# Substitutions in an antibody Fv against a K Homology domain-containing protein

The target, a K Homology domain-containing protein: MILTLLCFFSFVSAGLDASAQTTSHELTIPNDLIGCIIGRQGAKINEIRQMSGAQIKIANPVEGSTDRQVTITGSAASISLAQYLINVRLSSETGGMGSS

The starting Fv: VH: EVQLQESGPSLVKPSQTLSLTCSVTGDVDEYDYWSWIRKFPGNKLEYMGYIYVSGVTYYHPSLKSRISITRDTSKNQYYLQLNSVTTEDTATYYCASNIMSVWGAGTTVTVSS VL: DIVLTQSPATLSVTPGDSVSLSCRASQSVSQRLHWYQQKSHESPRLLIKYASVLESGIPSRFSGSGSGTDFTLSINSVETEDFGMYFCQQSKELPRTFGGGTKLEIK

Predicted complex (target, then binder):
């Protein structure tokens, strides 16, 4: 069980040129691991937001669920970078266990 | 790093309410929920439930009618209340972090007349 | 509820032996299976998380393997401080559940 660290170094050459085209991508992340993505006082999730340019929403906890929904909104490049940065944090915590 | 410590009575009479406190110190902001677990005589462990810092809770279905987990945000304390106890609630009670990577020392509660 | 069945219930060994402890789940827990050690008069200690990831500060003689329903905790060259109870725990579904434990004792 190893998170795939295959990251497209997507060519984020134009920054947010895709501001006219945004989509959303959802991730399901174990509740036990959400803290490592948010970080102390949100520092890590804010860093990911700033680096990727994506909007990232972490759903409120749901009673009885073992997972959290995380929604990444932005250009394809912003989403790919945000997802990569999230996967790096997850991989360091789990020794590579993916969310697959 | 965090440290957890349980406190409360060691003896409770049947039909009364068991009340325990989990005091959390250290880097508490890295964890977003805290769990209560108990260990019965005979080494059986039971996950009782959790509380998020936000106040969202989960309770084991077998306990749902008599358990309450609450918190005090200003003190980093988390509370377990178990109503209408019987001798079958005699156990060592623990609080623990998210993944249960950090456990408190535990407090043994005996329910007896 | 997901039932975790640990075997054997008791394992008697001599220090220096290598051992394997089994945990089987009644349905798949993927890799959300964790191992704990509890010695007398102590609280549980996390050894292995997510089936195979060694927790920080745990000796490398401990290792874990498995996925789905069949999991193994291995101790290479048991030391005297390793004697005690071992529990598996699943975090795939609520309620989280524990196995009944394996007692590792000196022969």
């Amino acid at each position: 069980m190893i998170l795939t660290l295959l990251c497209f170094f997507s060519f984020v050459s134009a920054g947010l040129d895709a501001s006219a085209q945004t989509t959303s991508h959802e991730l399901t992340i174990p509740n036990d691991l959400i803290g490592c993505i948010i970080g102390r006082q949100g520092a890590k999730i804010n860093e990911i937001r700033q680096m990727s340019g994506a909007q990232i929403k972490i759903a409120n906890p749901v009673e009885g669920s073992t997972d959290r929904q995380v929604t990444i909104t932005g250009s394809a490049a912003s989403i790919s970078l945000a997802q990569y940065l999230i996967n790096v944090r997850l991989s360091s915590e789990t020794g590579g266990m993916g969310s697959s | 790093e965090v440290q957890l410590q349980e406190s409360g009575p060691s003896l409770v009479k049947p039909s009364q309410t068991l009340s325990l406190t989990c005091s959390v110190t250290g880097d508490v902001d890295e964890y977003d929920y805290w769990s209560w677990i108990r260990k019965f005589p005979g080494n059986k462990l039971e996950y009782m439930g959790y509380i998020y810092v936000s106040g969202v809770t989960y309770y084991h279905p077998s306990l749902k009618s008599r358990i309450s987990i609450t918190r005090d945000t200003s003190k980093n304390q988390y509370y377990l209340q178990l109503n209408s106890v019987t001798t079958e609630d005699t156990a060592t009670y623990y609080c623990a972090s998210n993944i249960m990577s950090v456990w408190g020392a535990g407090t043994t509660v005996t329910v007896s007349s | 509820d997901i039932v975790l069945t640990q075997s054997p219930a008791t394992l008697s060994v001599t220090p220096g032996d290598s051992v394997s402890l089994s945990c089987r789940a009644s349905q798949s827990v993927s890799q959300r299976l964790h191992w704990y050690q509890q010695k007398s008069h102590e609280s549980p200690r996390l050894l292995i998380k997510y089936a195979s990831v060694l927790e920080s500060g745990i000796p490398s003689r401990f290792s874990g393997s498995g996925s789905g329903t069949d999991f193994t905790l291995s101790i290479n060259s048991v030391e005297t401080e390793d004697f005690g109870m071992y529990f598996c725990q699943q975090s795939k579904e609520l309620p989280r559940t524990f196995g009944g434990g394996t007692k590792l004792e000196i022969k």

The site spans helical target residues around D32 and E93, a loop carrying R40, and the stretch from P61 to R68. Numbering runs sequentially along each chain. All complexes are modeled, so structures and binding outcomes alike are predictions, not measurements. Each design is built on, and compared with, the baseline: the best design so far.

## Heavy-chain D to E at position 29 and Y to N at position 33

Heavy-chain D29 rests against target R40, while heavy-chain Y33 contacts target N31 and hydrogen-bonds to target D32. The design scores below the baseline and is dropped. Its pose is uncertain; losing the ring's packing surface may matter, but neither substitution is tested alone.

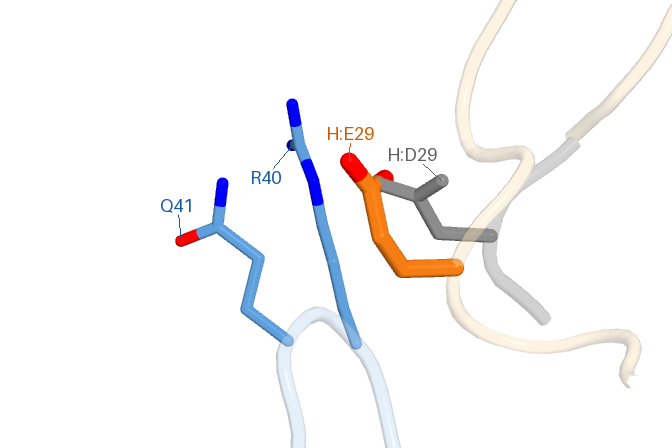
Heavy-chain D to E at position 29 near target R40 and Q41, with old side chains gray, new ones orange and target residues blue. Dashes in these pictures mark polar contacts in a single prediction; a bond that most other predictions lack is treated as absent in the text.

## Heavy-chain Y to F at position 33 and V to I at position 56

Heavy-chain Y33 meets target N31 and D32, and heavy-chain V56 lies against target P61. The pair brings a predicted gain and becomes the baseline. F33 gives up the hydrogen bond but packs against both N31 and D32, while the longer I56 also reaches target E63. Better packing may outweigh the lost bond.

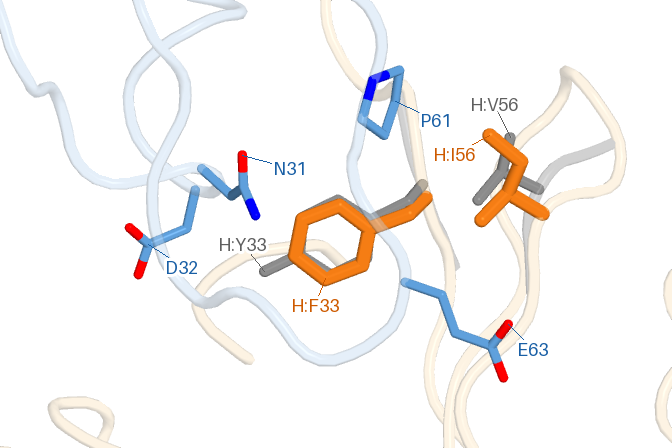
Heavy-chain Y to F at position 33 and V to I at position 56, with target N31, D32, P61 and E63.

## Heavy-chain Y to V at position 52; light-chain Q to T at position 31, R to D at position 32 and K to S at position 92

Heavy-chain Y52 hydrogen-bonds to target N31 and contacts P61. Light-chain R32 touches target P30, bonds to the T66 backbone and forms a salt bridge with D67. Light-chain K92 bonds to T66 through its backbone; light-chain Q31 has no steady partner.

Predicted affinity decreases sharply, and the baseline stays. No reliable pose emerges, but an acid facing target D67 would likely turn attraction into repulsion.

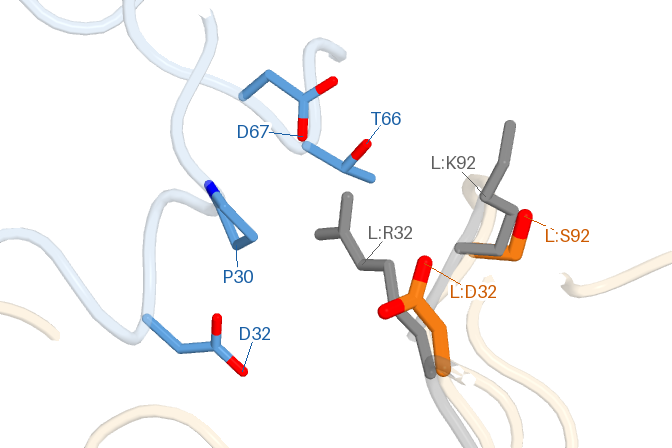
Light-chain R to D at position 32 and K to S at position 92, overlaid on the baseline pose near target P30, T66 and D67.

## Heavy-chain D to E at position 29 and Y to A at position 52; light-chain Y to T at position 50 and S to F at position 52

Heavy-chain D29 contacts target R40, and heavy-chain Y52 contacts N31 and P61. Light-chain Y50 hydrogen-bonds to target D32 and lies against L33 and T94; light-chain S52 makes no lasting contact.

A large predicted loss rules this design out. The complex is unresolved, though removing two interface rings plausibly leaves gaps that small side chains cannot fill.

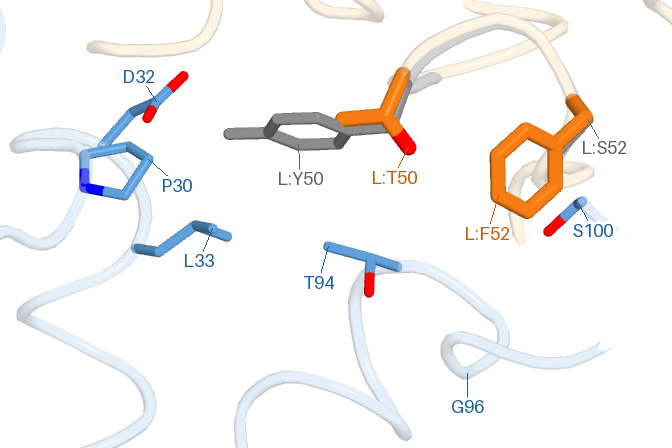
Light-chain Y to T at position 50 and S to F at position 52, overlaid on the baseline pose near target D32, L33 and T94.

## Light-chain R to A at position 32 and K to Y at position 49

Light-chain R32 and K49 form salt bridges with target D67 and E93, respectively. The design scores far below the baseline and is discarded. Its placement is uncertain, but neither replacement is charged, so losing both ion pairs is a likely cause.

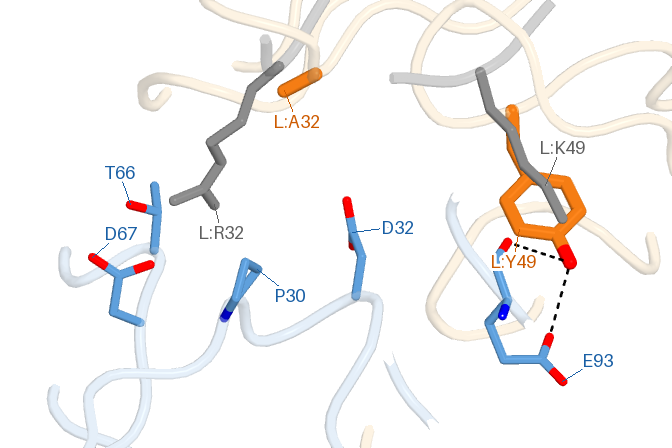
Light-chain R to A at position 32 and K to Y at position 49, with target T66, D67 and E93.

## Heavy-chain Y to I at position 50; light-chain Y to R at position 50

Heavy-chain Y50 only grazes target V62, G64 and S65, whereas light-chain Y50 engages D32, L33 and T94. The pair is predicted to be strongly deleterious and is not kept. No dependable pose results. Arginine could pair with target D32, but may replace a flat ring poorly against L33.

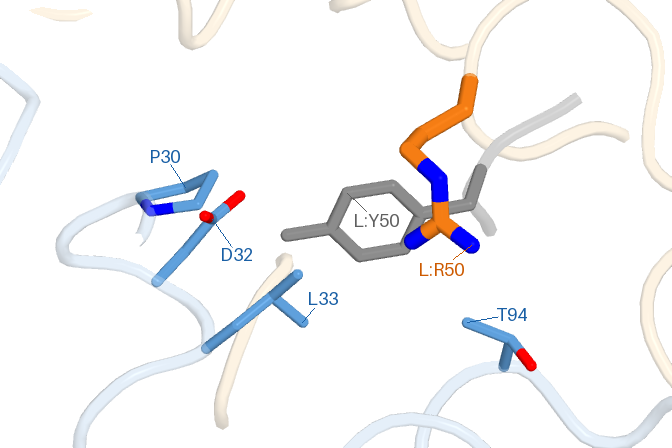
Light-chain Y to R at position 50, with target D32, L33 and T94.

## Heavy-chain Y to M at position 52; light-chain R to G at position 32

Heavy-chain Y52 meets target N31 and P61, and light-chain R32 meets P30, T66 and D67. Predicted affinity decreases steeply, leaving the baseline unchanged. The pose is unclear, but methionine lacks the ring and hydroxyl, and glycine removes the charged side chain entirely; either could contribute.

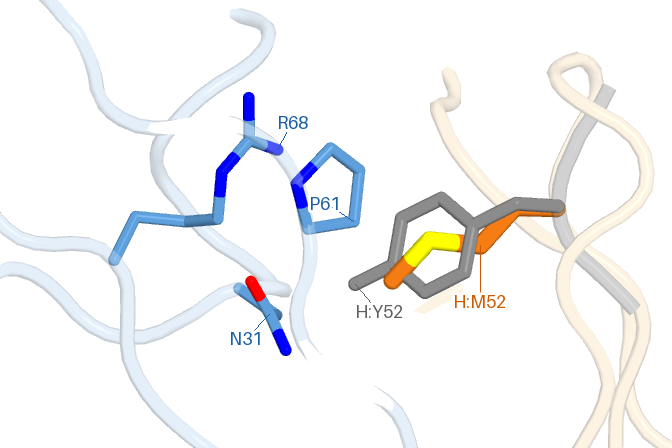
Heavy-chain Y to M at position 52, with target N31, P61 and R68.

## Heavy-chain Y to I at position 50; light-chain K to F at position 49

Heavy-chain Y50 skims the target loop around G64, and light-chain K49 pairs with target E93. The result is a predicted loss, without a trustworthy pose, and the design is dropped. Phenylalanine cannot form the salt bridge. The previous design sharing this heavy-chain substitution fares worse, suggesting that arginine at light-chain 50 costs more than phenylalanine at 49.

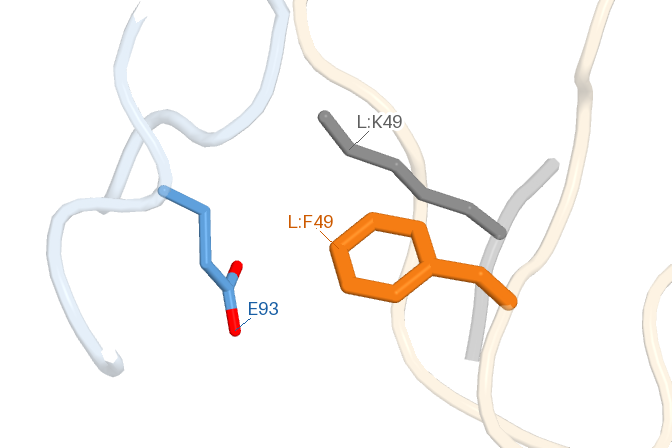
Light-chain K to F at position 49, with target E93.

## Heavy-chain I to S at position 99

Heavy-chain I99, in CDR-H3, sits against target D32. This single substitution is predicted to be beneficial and joins the baseline. S99 keeps that contact, although light-chain R96 loses its salt bridge to D32. The contacts do not explain the gain; a small polar neighbor may simply suit the carboxylate better.

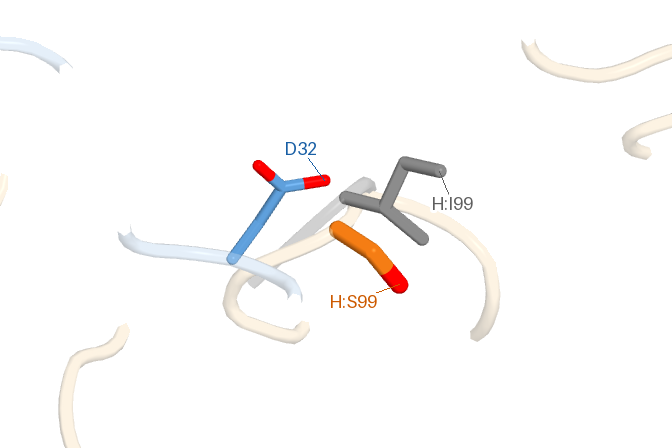
Heavy-chain I to S at position 99, with target D32.

## Heavy-chain S to M at position 54; light-chain L to A at position 94

Heavy-chain S54 has no steady contact, and light-chain L94 presses against target G64 and T66. Predicted affinity increases, and both substitutions carry forward.

M54 now reaches target P61, while A94 only brushes the loop. Heavy-chain Y58 gains contact with G64, heavy-chain Y50 bonds to the S65 backbone, and light-chain R96 bonds to N31. Added nonpolar cover on the proline, less crowding of the loop, or both may help.

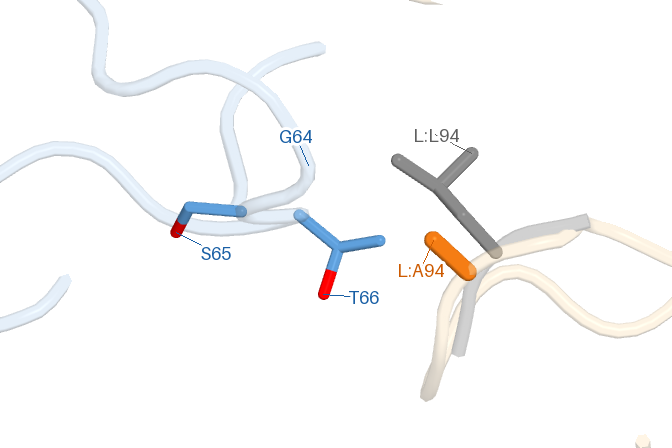
Light-chain L to A at position 94, with target G64, S65 and T66.

## Heavy-chain Y to W at position 50, Y to K at position 52 and I to Y at position 56; light-chain K to I at position 49

Heavy-chain Y50 bonds to the target S65 backbone, Y52 bonds to N31, and both Y52 and I56 contact P61. Light-chain K49 pairs with target E93.

The design scores far below the baseline and is set aside. With no credible pose, the cause is open: larger rings may crowd the loop, lysine may cover proline poorly, and isoleucine cannot pair with E93.

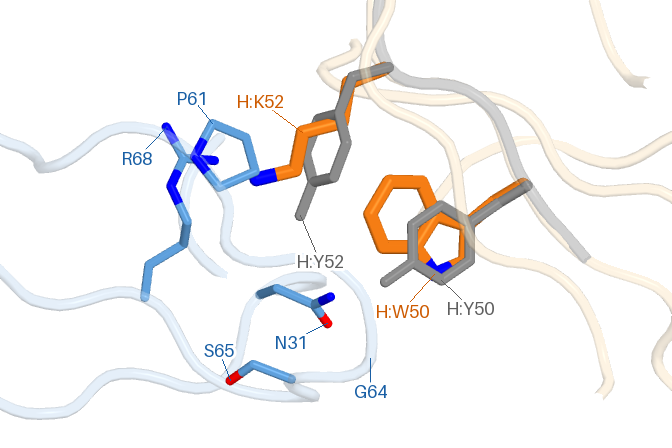
Heavy-chain Y to W at position 50 and Y to K at position 52, overlaid on the baseline pose near target N31, P61 and S65.

## Heavy-chain E to D at position 30 and V to S at position 53; light-chain A to T at position 51 and E to L at position 55

Of these four, only heavy-chain E30 steadily touches the target, at G39. Together they give a predicted gain and form the new baseline.

None of the new residues makes steady contact. However, heavy-chain Y31 gains packing against target G35 and I38, and heavy-chain D29 bonds to the Q41 backbone. Heavy-chain D32 loses its salt bridge to R68, and the recent bonds to S65 and N31 disappear. The benefit may be indirect, through a repositioned CDR-H1.

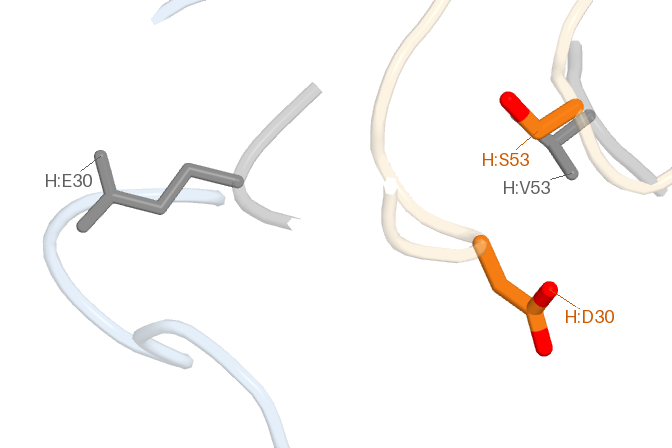
Heavy-chain E to D at position 30 and V to S at position 53, with the old binder overlaid on the new pose and no target residue close enough to draw.

## Heavy-chain V to T at position 28; light-chain S to D at position 30

Heavy-chain V28 grazes target R40, and light-chain S30 has no stable partner. The pair is predicted to be deleterious and is dropped. Neither replacement holds a contact, and heavy-chain Y31 and D32 both lose their grip on R40, suggesting that peripheral changes can unsettle CDR-H1.

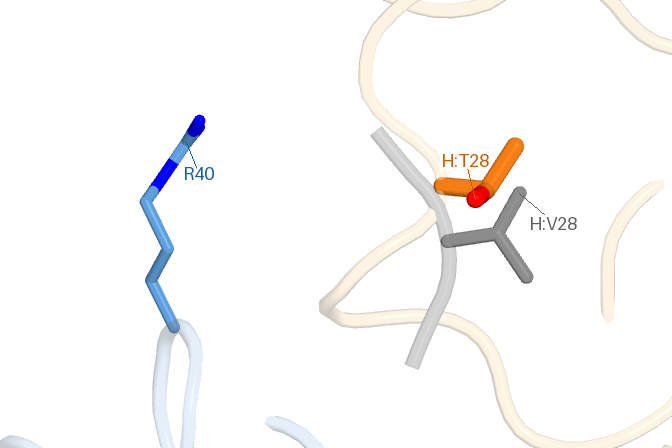
Heavy-chain V to T at position 28, with target R40.

## Heavy-chain F to Y at position 33 and I to V at position 56

Heavy-chain F33 lies against target N31 and D32, and heavy-chain I56 against P61. Restoring the starting residues causes a large predicted loss, so the baseline stands.

Y33 contacts only N31, and V56 retains P61. Heavy-chain D27 and D32 gain salt bridges to target R40 and R68, but the contacts with G35, I38 and Q41 vanish. Packing here appears to matter more than extra ion pairs.

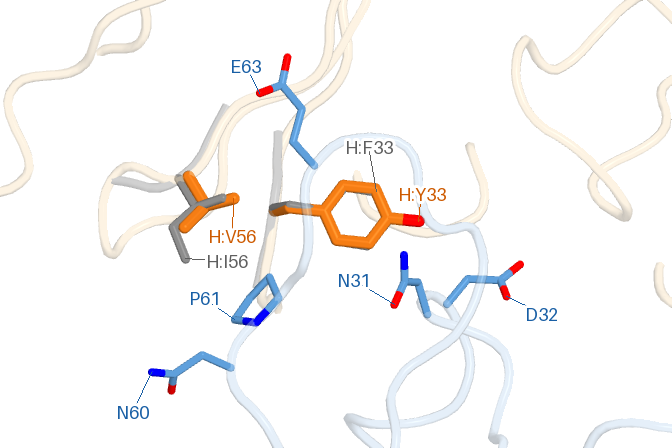
Heavy-chain F to Y at position 33 and I to V at position 56, with target N31, D32 and P61.

## Heavy-chain V to T at position 28, Y to F at positions 31 and 52, and I to K at position 56

Heavy-chain V28 brushes target R40, and Y52 and I56 contact P61. Heavy-chain Y31 lies along target G35, I38, G39 and R40, hydrogen-bonding to the last. Predicted affinity decreases greatly, and the design is discarded.

T28 and F31 make no steady contact, F52 touches N31 and P61, and K56 bonds to the P61 backbone. Heavy-chain D32 switches from R40 to R68, and light-chain Y50 loses its bond to target D32. Despite new polar contacts elsewhere, losing Y31's broad footprint is a plausible cause.

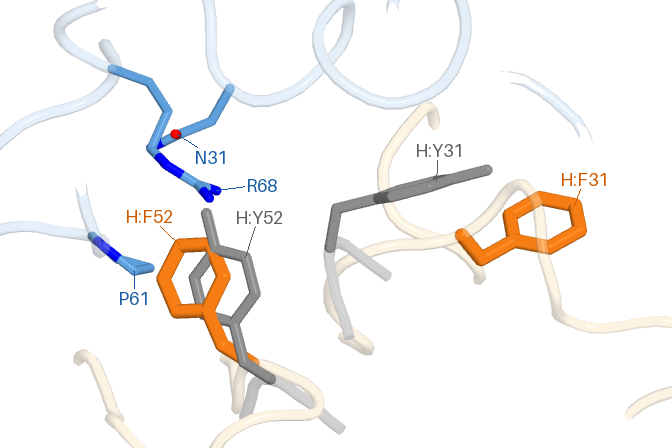
Heavy-chain Y to F at positions 31 and 52, with the old binder overlaid on the new pose near target N31, P61 and R68.

## The resulting design

The best design overall: VH: EVQLQESGPSLVKPSQTLSLTCSVTGDVDDYDFWSWIRKFPGNKLEYMGYIYSMGITYYHPSLKSRISITRDTSKNQYYLQLNSVTTEDTATYYCASNSMSVWGAGTTVTVSS VL: DIVLTQSPATLSVTPGDSVSLSCRASQSVSQRLHWYQQKSHESPRLLIKYTSVLLSGIPSRFSGSGSGTDFTLSINSVETEDFGMYFCQQSKEAPRTFGGGTKLEIK

It carries heavy-chain D30, F33, S53, M54, I56 and S99, with light-chain T51, L55 and A94. Its interface is confidently modeled, and its predicted affinity is far above the start's.

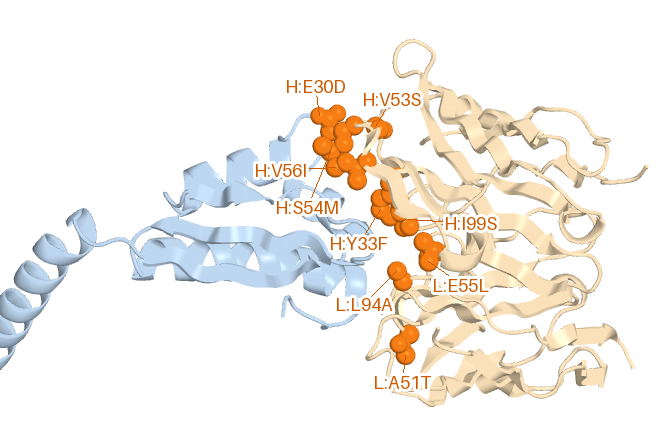
The final complex, with the target pale blue, the binder pale orange and substituted side chains as orange spheres.

## What the predictions favor against this target

Around target P61, the predictions favor aromatic and nonpolar cover from heavy-chain Y52, M54 and I56. Target N31 and D32 suit heavy-chain F33, with a small polar residue at heavy-chain 99. Target R40 is held by the acidic heavy-chain D29 and D32 and by Y31, whose ring also covers G35 and I38.

Target acids call for positive partners: light-chain R32 for D67, light-chain K49 for E93 and, though never varied, heavy-chain K64 for E63. Light-chain Y50 supplies a ring for target L33 and T94 and a hydrogen bond to D32, while a small side chain suffices at light-chain 94.

The predictions argue against removing those light-chain charges, replacing heavy-chain Y52 or light-chain Y50 with nonaromatic residues, or disturbing CDR-H1 near R40. Only serine at heavy-chain 99 is tested alone, so the other preferences are inferred from combinations and modeled contacts.